# An antibody Fv against a Vibrio DUF2195 family protein

The target is a DUF2195 family protein from Vibrio: MKFKFLTLLMFVSLNLNAGDTTVETFVHAVYTYGRDTGQAENMLVVKVSNPVQGCEDGFYISPEDNRTNSGFSSLLLSAFHANSKVYFAAYTHDLKIGQHCKAHSIGLVR

The starting Fv, numbered sequentially along each chain: VH: EVQLVESGGGLIQPGGSLRLSCVVSGFTISNYRMSWIRQAPGKGLEWVSVIESDGDIHYADSVKGRFTISRDSSQNTLYLQMNSLRAEDTAVYYCARLSTISNAWGQGTLVTVSS VL: DIQMTQSPSPLSASVGDRVTITCQASQDILIFLNWYQQKPGKAPKLLIHDAAILQAGVPSRFSGSGSGTDFTFTISSLQPEDIATYYCQQDYSDSLTFGGGTKVEIK

Predicted starting complex, target first:
Amino acid sequence: MKFKFLTLLMFVSLNLNAGDTTVETFVHAVYTYGRDTGQAENMLVVKVSNPVQGCEDGFYISPEDNRTNSGFSSLLLSAFHANSKVYFAAYTHDLKIGQHCKAHSIGLVR
Amino acid sequence: EVQLVESGGGLIQPGGSLRLSCVVSGFTISNYRMSWIRQAPGKGLEWVSVIESDGDIHYADSVKGRFTISRDSSQNTLYLQMNSLRAEDTAVYYCARLSTISNAWGQGTLVTVSS
Amino acid sequence: DIQMTQSPSPLSASVGDRVTITCQASQDILIFLNWYQQKPGKAPKLLIHDAAILQAGVPSRFSGSGSGTDFTFTISSLQPEDIATYYCQQDYSDSLTFGGGTKVEIK
């Protein structure tokens, strides 16, 4: 007698329920953390000119993301010195730390 | 000018209930993370509860199930409903806007729980 | 809940002394730690956020450092108006736990 294994297909929704936010604003301050800060080395913390609801303390770029993509620091420094408008796309629930939202995309805009 | 004013403190017996209010001005309460922090006489600060700007709520383990945080955007007021009060709930209760850009605290209201 | 342990408590120092207070978290909180000052009869005042960033208007004699589990708050030259109790507070988790406080006194 052969047992037929019934494979249960679980439909996993790839739609994340964590909200994204997008904002165009100006960079007020950018902080980075040096090598002697351990796990925070290369973390970027960004303060913006007008607080964003749900991200009232601004944004962060993780050490790993900043280490693997130099574009984050380059675009932020350019925007800070030029006082240029910056686009942020960030998570507002998952991966938020306090009132810092994790940015996953940034861009200079006009 | 940003102001936070707590009220509703007083003397209550163990097992009793009180509702604290915090009327805010100079900002819209629903745009910010709002919190209750308490300080027992001669002791340190103890976080009690938070309501996030999106409405998510969290409690310290010591008050979970007994205290309820809420807000009323039309009255710009934060509330703390305290039920089943115990002697260890005796403290000054502060209302705070916990934002690193615009941190602001009230002056507190005293709750005394004793028989 | 994340446990926050401060030391020393209390602390006595002379005007002009360098004062150091430490705070230890029970788990890695990266840099998401704040320092508050509380004077007797007053509400707490935020001095430092995100481990090392001074609030606007806070004198430069105040500083913070550290990451992970170990954090340090320093007053480079103690002034009489710095007599207060100092608290660390983590902002990493959904609970916003405070340290036990360090009372700074002039000897």
């Amino acid at each position: 007698m052969k047992f037929k294994f019934l494979t249960l297909l679980m439909f996993v929704s790839l739609n994340l329920n964590a909200g994204d936010t997008t904002v165009e604003t100006f960079v007020h301050a950018v902080y980075t953390y040096g090598r002697d800060t351990g796990q925070a080395e290369n973390m970027l913390v960004v303060k913006v000119s007008n607080p964003v609801q749900g991200c009232e303390d601004g944004f962060y770029i993780s050490p790993e993301d900043n280490r693997t993509n130099s574009g984050f620091s380059s675009l932020l420094l350019s925007a800070f010195h030029a006082n240029s408008k910056v686009y942020f796309a960030a998570y507002t629930h998952d991966l938020k730390i306090g009132q810092h939202c994790k940015a996953h995309s940034i861009g200079l805009v006009r | 000018e940003v102001q936070l004013v707590e009220s509703g403190g007083g003397l209550i017996q163990p097992g009793g209930s009180l509702r604290l209010s915090c009327v805010v001005s100079g900002f819209t309460i629903s745009n910010y993370r709002m919190s209750w922090i308490r300080q027992a006489p001669g002791k340190g600060l103890e976080w009690v509860s938070v309501i996030e700007s999106d409405g998510d709520i969290h409690y310290a383990d010591s008050v979970k199930g007994r205290f309820t945080i809420s807000r009323d955007s039309s009255q710009n007021t934060l509330y703390l409903q305290m039920n089943s009060l115990r002697a260890e709930d005796t403290a000054v209760y502060y209302c705070a806007r916990l934002s690193t850009i615009s941190n602001a605290w009230g002056q507190g209201t005293l709750v005394t729980v004793s028989s | 809940d994340i446990q926050m342990t401060q030391s020393p408590s209390p602390l006595s120092a002379s005007v002009g002394d360098r004062v150091t207070i430490t705070c230890q978290a029970s788990q890695d909180i990266l840099i998401f730690l704040n320092w508050y000052q509380q004077k007797p009869g007053k509400a707490p005042k935020l001095l430092i956020h995100d481990a090392a960033i001074l609030q606007a208007g806070v004198p430069s004699r105040f500083s913070g450092s550290g990451s992970g589990t170990d954090f340090t708050f320093t007053i480079s030259s103690l002034q009489p108006e710095d007599i207060a109790t100092y608290y660390c507070q983590q902002d990493y988790s959904d609970s916003l736990t405070f340290g036990g406080g360090t009372k700074v006194e002039i000897k």

All structures and changes in binding described here are computed predictions, none confirmed by measurement.

## Heavy-chain Glu52Tyr and Asp54Leu

Modelling these replacements suggests better binding than the starting design. In CDR-H2, Glu52 hydrogen-bonds to target Gln99, whereas tyrosine only brushes it. Asp54 bonds to target His93, whereas leucine lies against target Gln53 and Gly54. Shedding two carboxylates may suit a surface bearing the target's acidic Glu56 and Asp57. This design becomes the template for further replacements.

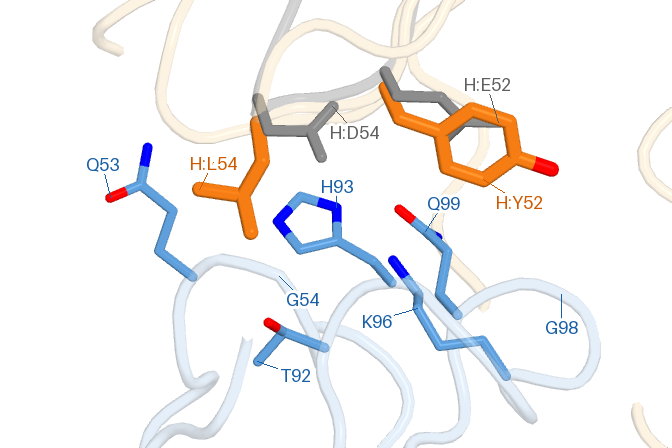
Heavy-chain Glu52Tyr and Asp54Leu near target Gln53, Gly54, His93 and Gln99, with old side chains gray, new ones orange and target residues blue. Each close-up shows one of several predicted models, with close polar atoms joined by dashes; the text goes by what most predictions agree on, which may be fewer bonds.

## Heavy-chain Asn31Ser and Asn103Asp; light-chain Ile53His

Should these replacements be adopted, the target is expected to be held more weakly. Light-chain His53 keeps isoleucine's packing against target Tyr31 and adds a hydrogen bond to target Tyr33. Neither heavy-chain position makes firm contact before or after, but hydrogen bonds elsewhere to target Gln99 and His100 disappear, possibly outweighing the gain. The template stays.

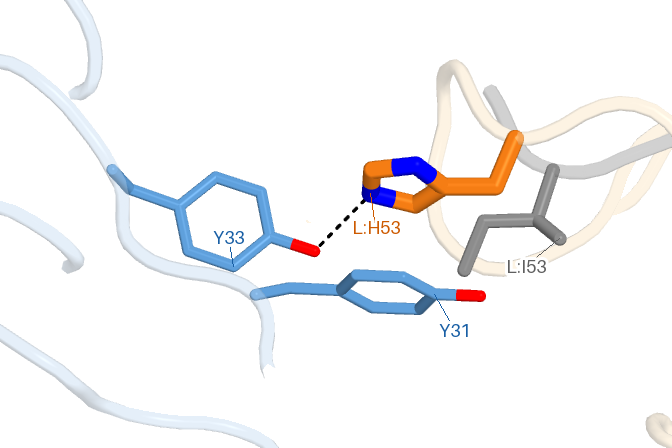
Light-chain Ile53His beside target Tyr31 and Tyr33.

## Heavy-chain Ser99Thr; light-chain Ile53His and Asp94Thr

Evaluated for binding, this combination draws a favorable prediction and becomes the template. Light-chain His53 again engages both target tyrosines, so the preceding setback probably reflects its companions. In CDR-H3, Ser99 only grazes the target, while threonine, a methyl group larger, packs against target Glu56. Light-chain position 94 makes no lasting contact either way, but light-chain Asp91 no longer sits close to the like-charged target Asp57.

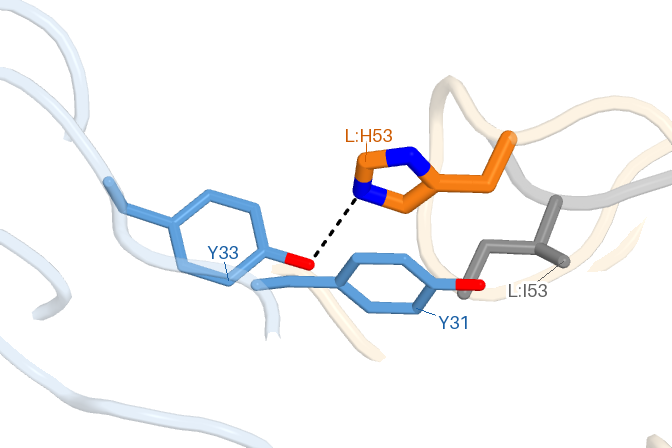
Light-chain Ile53His with target Tyr31 and Tyr33.

## Heavy-chain Arg33Lys; light-chain Phe32Tyr

This variant is predicted to bind far less strongly than the template and is set aside. In the template, heavy-chain Arg33 touches target Glu56 and bonds to target Gln99, while light-chain Phe32 rests on target Met43, Val45, Ile97 and His100. The variant yields no reliable complex. A hydroxyl may be costly to bury in that largely nonpolar patch, though this remains conjecture.

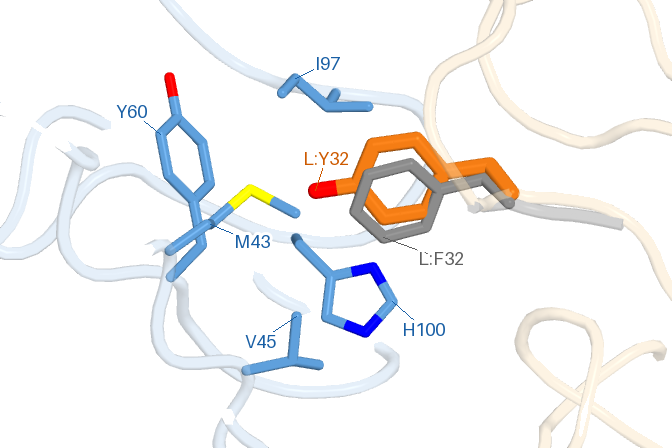
Light-chain Phe32Tyr, overlaid on the template's pose, among target Met43, Val45, Ile97 and His100.

## Heavy-chain Tyr32Ser and Leu54Ala; light-chain Leu30Pro and Tyr92Leu

Modelling this set suggests much poorer binding, and the template stands. All four side chains shrink, and their packing fades. The heavy-chain pair loosens from target Pro51, Gln53 and Gly54. Light-chain Pro30 loses leucine's contact with target Ala40 and Met43, and light-chain Leu92 scarcely reaches target Ile97. The combined loss of buried surface is a likely cause.

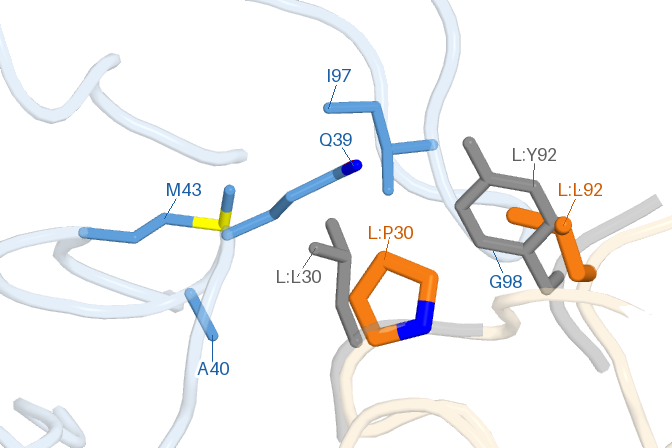
Light-chain Leu30Pro and Tyr92Leu near target Gln39, Ala40, Met43 and Ile97.

## Heavy-chain Arg33Thr and Leu98Val; light-chain Ile31Val and Ser93Ala

With these replacements, the target is expected to be held about equally tightly, so the template remains. Heavy-chain Thr33 preserves arginine's hydrogen bond to target Gln99, and heavy-chain Val98 preserves leucine's backbone bond to the same residue. Light-chain Val31 loses target Met43 but keeps target Tyr33, while light-chain position 93 stays peripheral. A positive charge at heavy-chain position 33 appears dispensable in this combination.

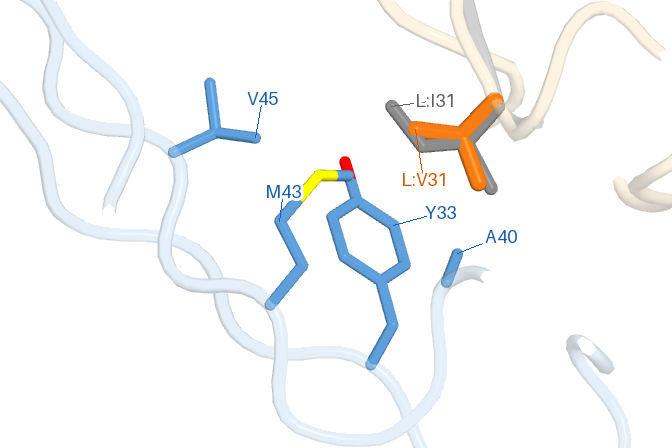
Light-chain Ile31Val beside target Tyr33 and Met43.

## Heavy-chain Asn31Val and Ser53Leu; light-chain Leu30Met and Ile31Tyr

The computed verdict on binding is strongly unfavorable, and the template is kept. Heavy-chain Ser53 normally hydrogen-bonds along the target loop at Gln53, Gly54 and Glu56, and leucine lacks its hydroxyl. Tyrosine also adds bulk where light-chain Ile31 meets target Tyr33 and Met43. Either could matter, but no dependable complex emerges to show which.

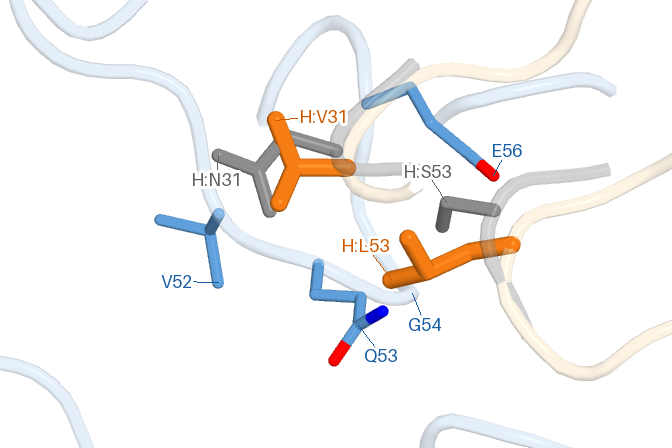
Heavy-chain Asn31Val and Ser53Leu, overlaid on the template's pose, near target Gln53, Gly54 and Glu56.

## Heavy-chain Arg33Lys; light-chain Phe32Met

This variant is predicted to bind less strongly than the template, which stays. Heavy-chain Lys33 trades arginine's bond to target Gln99 for a salt bridge with target Asp57. Light-chain Met32 keeps target Ile97 and His100 but releases target Met43 and Val45. The earlier lysine variant with Phe32Tyr fares worse, suggesting that this patch tolerates methionine better than tyrosine.

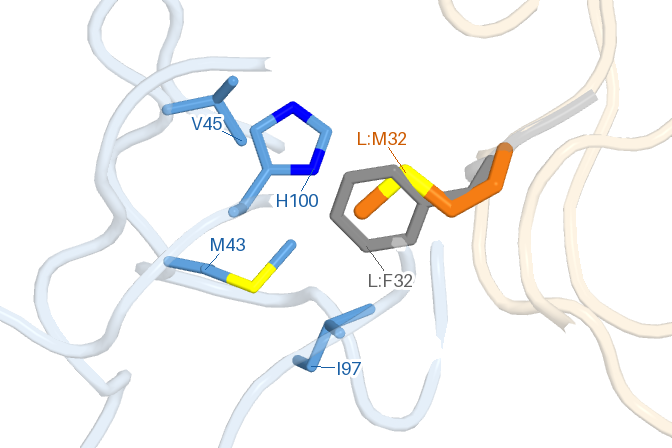
Light-chain Phe32Met among target Met43, Val45, Ile97 and His100.

## Heavy-chain Tyr52Lys and Leu54Tyr; light-chain Leu30Met

Modelling these replacements suggests far poorer binding, leaving the template in place. Lysine puts a charge where heavy-chain Tyr52 skims target Glu56 and Lys96, and tyrosine enlarges the side chain lying against target Gln53 and Gly54. Methionine replaces the branched light-chain contact with target Met43. Without a credible bound structure, the cause remains open.

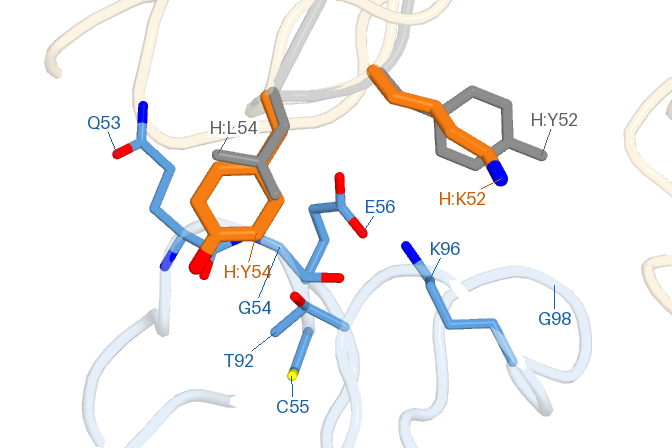
Heavy-chain Tyr52Lys and Leu54Tyr, overlaid on the template's pose, near target Gln53, Gly54, Glu56 and Lys96.

## Heavy-chain Tyr52His and Ile101Ser; light-chain Phe32Trp

Should this set be adopted, the target is expected to be held much more weakly, so it is dropped. Light-chain Trp32 keeps all of phenylalanine's partners and adds target Gly98, yet light-chain Leu30 and Tyr92 each lose a contact, perhaps through crowding. Heavy-chain Ser101 gives up isoleucine's packing against target His28, while heavy-chain His52, like tyrosine, touches only lightly.

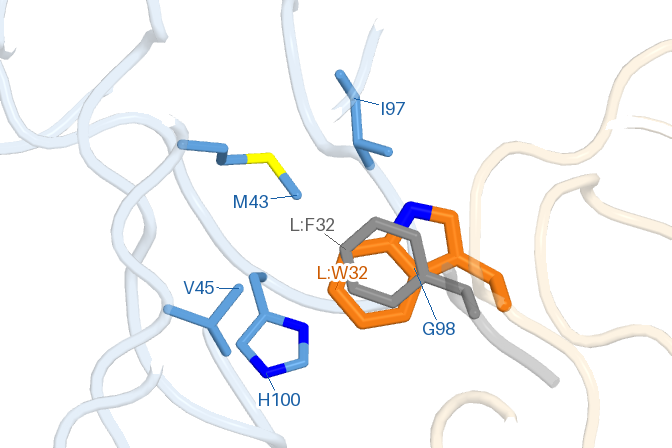
Light-chain Phe32Trp among target Met43, Val45, Ile97, Gly98 and His100.

## Heavy-chain Tyr52Arg and Ser53Arg; light-chain Asp91Glu and Tyr92Gln

The prediction for binding is strongly unfavorable, and the template is retained. Arginines might seem to complement target Glu56, but one replaces the compact, hydrogen-bonding heavy-chain Ser53. In CDR-L3, glutamate lengthens the side chain bonded to target Gln99, and glutamine removes the ring resting on target Ile97. No trustworthy complex results, so poor fit is only an inference.

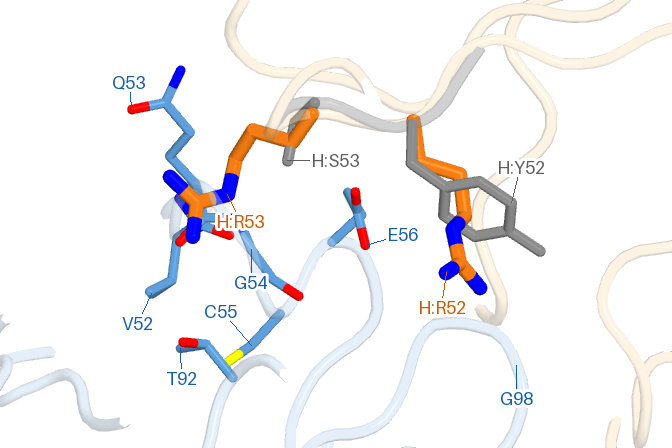
Heavy-chain Tyr52Arg and Ser53Arg, overlaid on the template's pose, near target Gln53, Gly54 and Glu56.

## Heavy-chain Tyr32Phe; light-chain Asp50Ser

This variant is predicted to bind far less strongly than the template and is discarded. In CDR-L2, Asp50 forms a salt bridge with target Lys47, which short, neutral serine cannot sustain. Heavy-chain Phe32 also loosens from target Pro51, and heavy-chain Arg33 and Ser53 lose contacts with target Glu56. The broken ion pair is a plausible cause, though it is not tested alone.

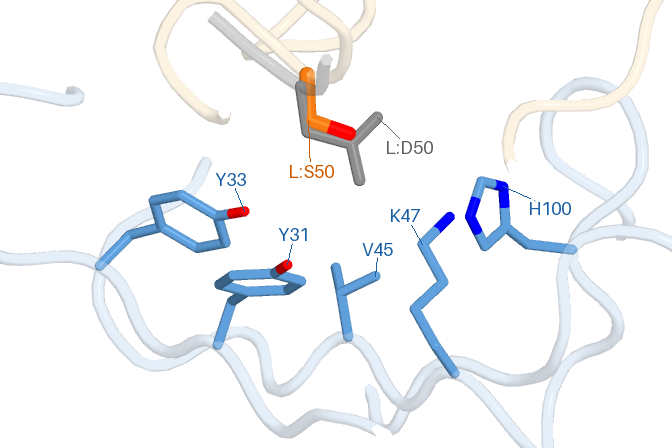
Light-chain Asp50Ser near target Tyr33 and Lys47.

## Light-chain Ile31Thr, His49Tyr and Asp91Thr

Modelling this trio suggests much poorer binding, and the template holds. In the light chain, Ile31 covers target Tyr33 and Met43, framework His49 packs against and bonds to target Tyr31, and Asp91 bonds to target Gln99. The variant has no convincing bound arrangement. Since valine is tolerated earlier at light-chain position 31, threonine's polarity is more suspect than its size, but either companion could be responsible.

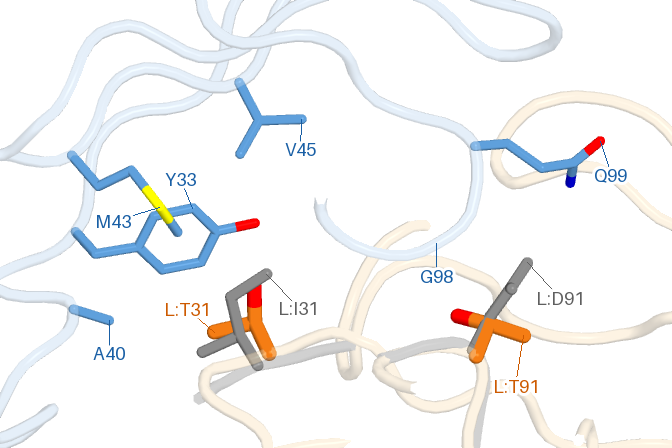
Light-chain Ile31Thr and Asp91Thr, overlaid on the template's pose, near target Tyr33, Met43 and Gln99.

## Heavy-chain Tyr52Pro; light-chain Leu30Asn

With this pair, the target is expected to be held far more weakly, and the template is unchanged. Light-chain Leu30 packs against target Gln39, Ala40 and Met43, whereas polar asparagine only skims them. Heavy-chain Pro52 loses tyrosine's light contacts with target Lys96, Gly98 and Gln99. Proline may also distort CDR-H2, since adjacent Ser53 stops packing against target Glu56.

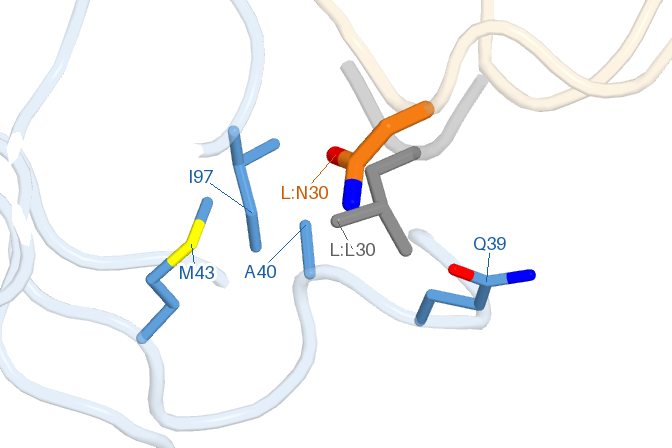
Light-chain Leu30Asn beside target Gln39, Ala40 and Met43.

## Heavy-chain Tyr52Lys and Ile101Phe

The computed effect on binding is strongly unfavorable, so the template stays. Phenylalanine may be too bulky where heavy-chain Ile101 meets target His28. However, both designs carrying heavy-chain Lys52 fail to give a reliable complex, so lysine could be the shared liability.

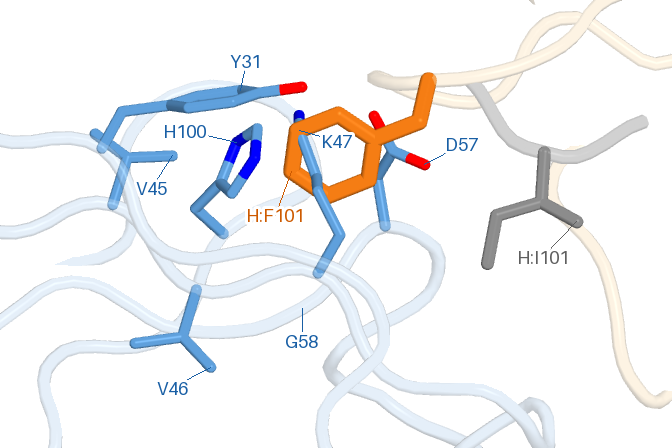
Heavy-chain Ile101Phe, overlaid on the template's pose, near target Tyr31, Lys47 and Asp57.

## Heavy-chain Ser30Thr and Tyr32Met; light-chain Leu30Trp and Ala52Pro

This variant is predicted to bind more strongly than the template and replaces it. Light-chain Trp30 keeps leucine's contacts with target Gln39, Ala40 and Met43 and extends to target Ile97, while light-chain Pro52 newly grazes target Tyr33. Heavy-chain Thr30 preserves the backbone bond to target Gln53, and heavy-chain Met32 takes over tyrosine's packing against target Pro51. Wider nonpolar coverage may outweigh two lost hydrogen bonds to target Gln99, although no replacement is isolated.

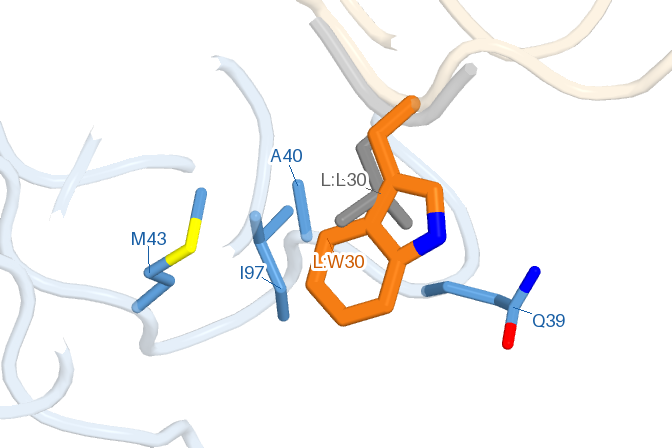
Light-chain Leu30Trp against target Gln39, Ala40, Met43 and Ile97.

## The resulting Fv

The best design carries heavy-chain Ser30Thr, Tyr32Met, Glu52Tyr, Asp54Leu and Ser99Thr, with light-chain Leu30Trp, Ala52Pro, Ile53His and Asp94Thr. Its interface is modelled with confidence, and its predicted binding is far better than at the start.

Its sequence is: VH: EVQLVESGGGLIQPGGSLRLSCVVSGFTITNMRMSWIRQAPGKGLEWVSVIYSLGDIHYADSVKGRFTISRDSSQNTLYLQMNSLRAEDTAVYYCARLTTISNAWGQGTLVTVSS VL: DIQMTQSPSPLSASVGDRVTITCQASQDIWIFLNWYQQKPGKAPKLLIHDAPHLQAGVPSRFSGSGSGTDFTFTISSLQPEDIATYYCQQDYSTSLTFGGGTKVEIK

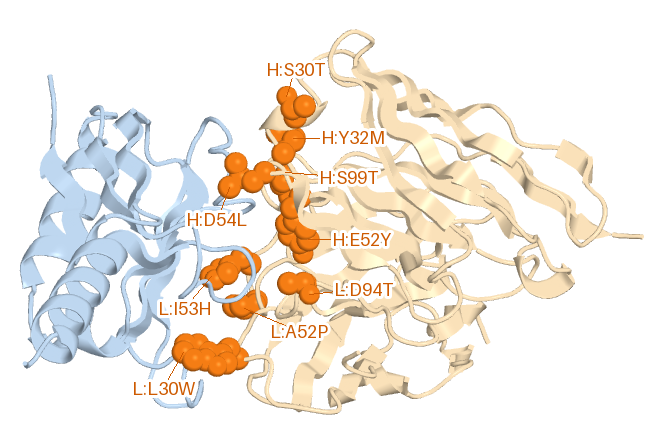
The whole final complex, with the target pale blue, the binder pale orange and side chains differing from the start as orange spheres.

## What the target asks of a binder

Because replacements come in groups, each positional preference is an inference. In the light chain, the predictions favor nonpolar cover over target Met43 and Ile97: tryptophan at position 30, isoleucine or valine at 31 and phenylalanine at 32. They also favor keeping Asp50 opposite target Lys47, with histidines at 49 and 53 against the target's Tyr31 and Tyr33.

In the heavy chain, they favor a small hydrogen-bonding serine at 53 for the target loop from Gln53 to Glu56, flanked by uncharged Tyr52 and Leu54. Methionine or tyrosine at 32 covers target Pro51, and Ile101 meets target His28.

The predictions argue against shrinking several packing residues together, placing a polar side chain at light-chain position 30 or exchanging light-chain Phe32. They likewise discourage long cationic side chains at heavy-chain positions 52 and 53, despite the target's nearby acidic residues.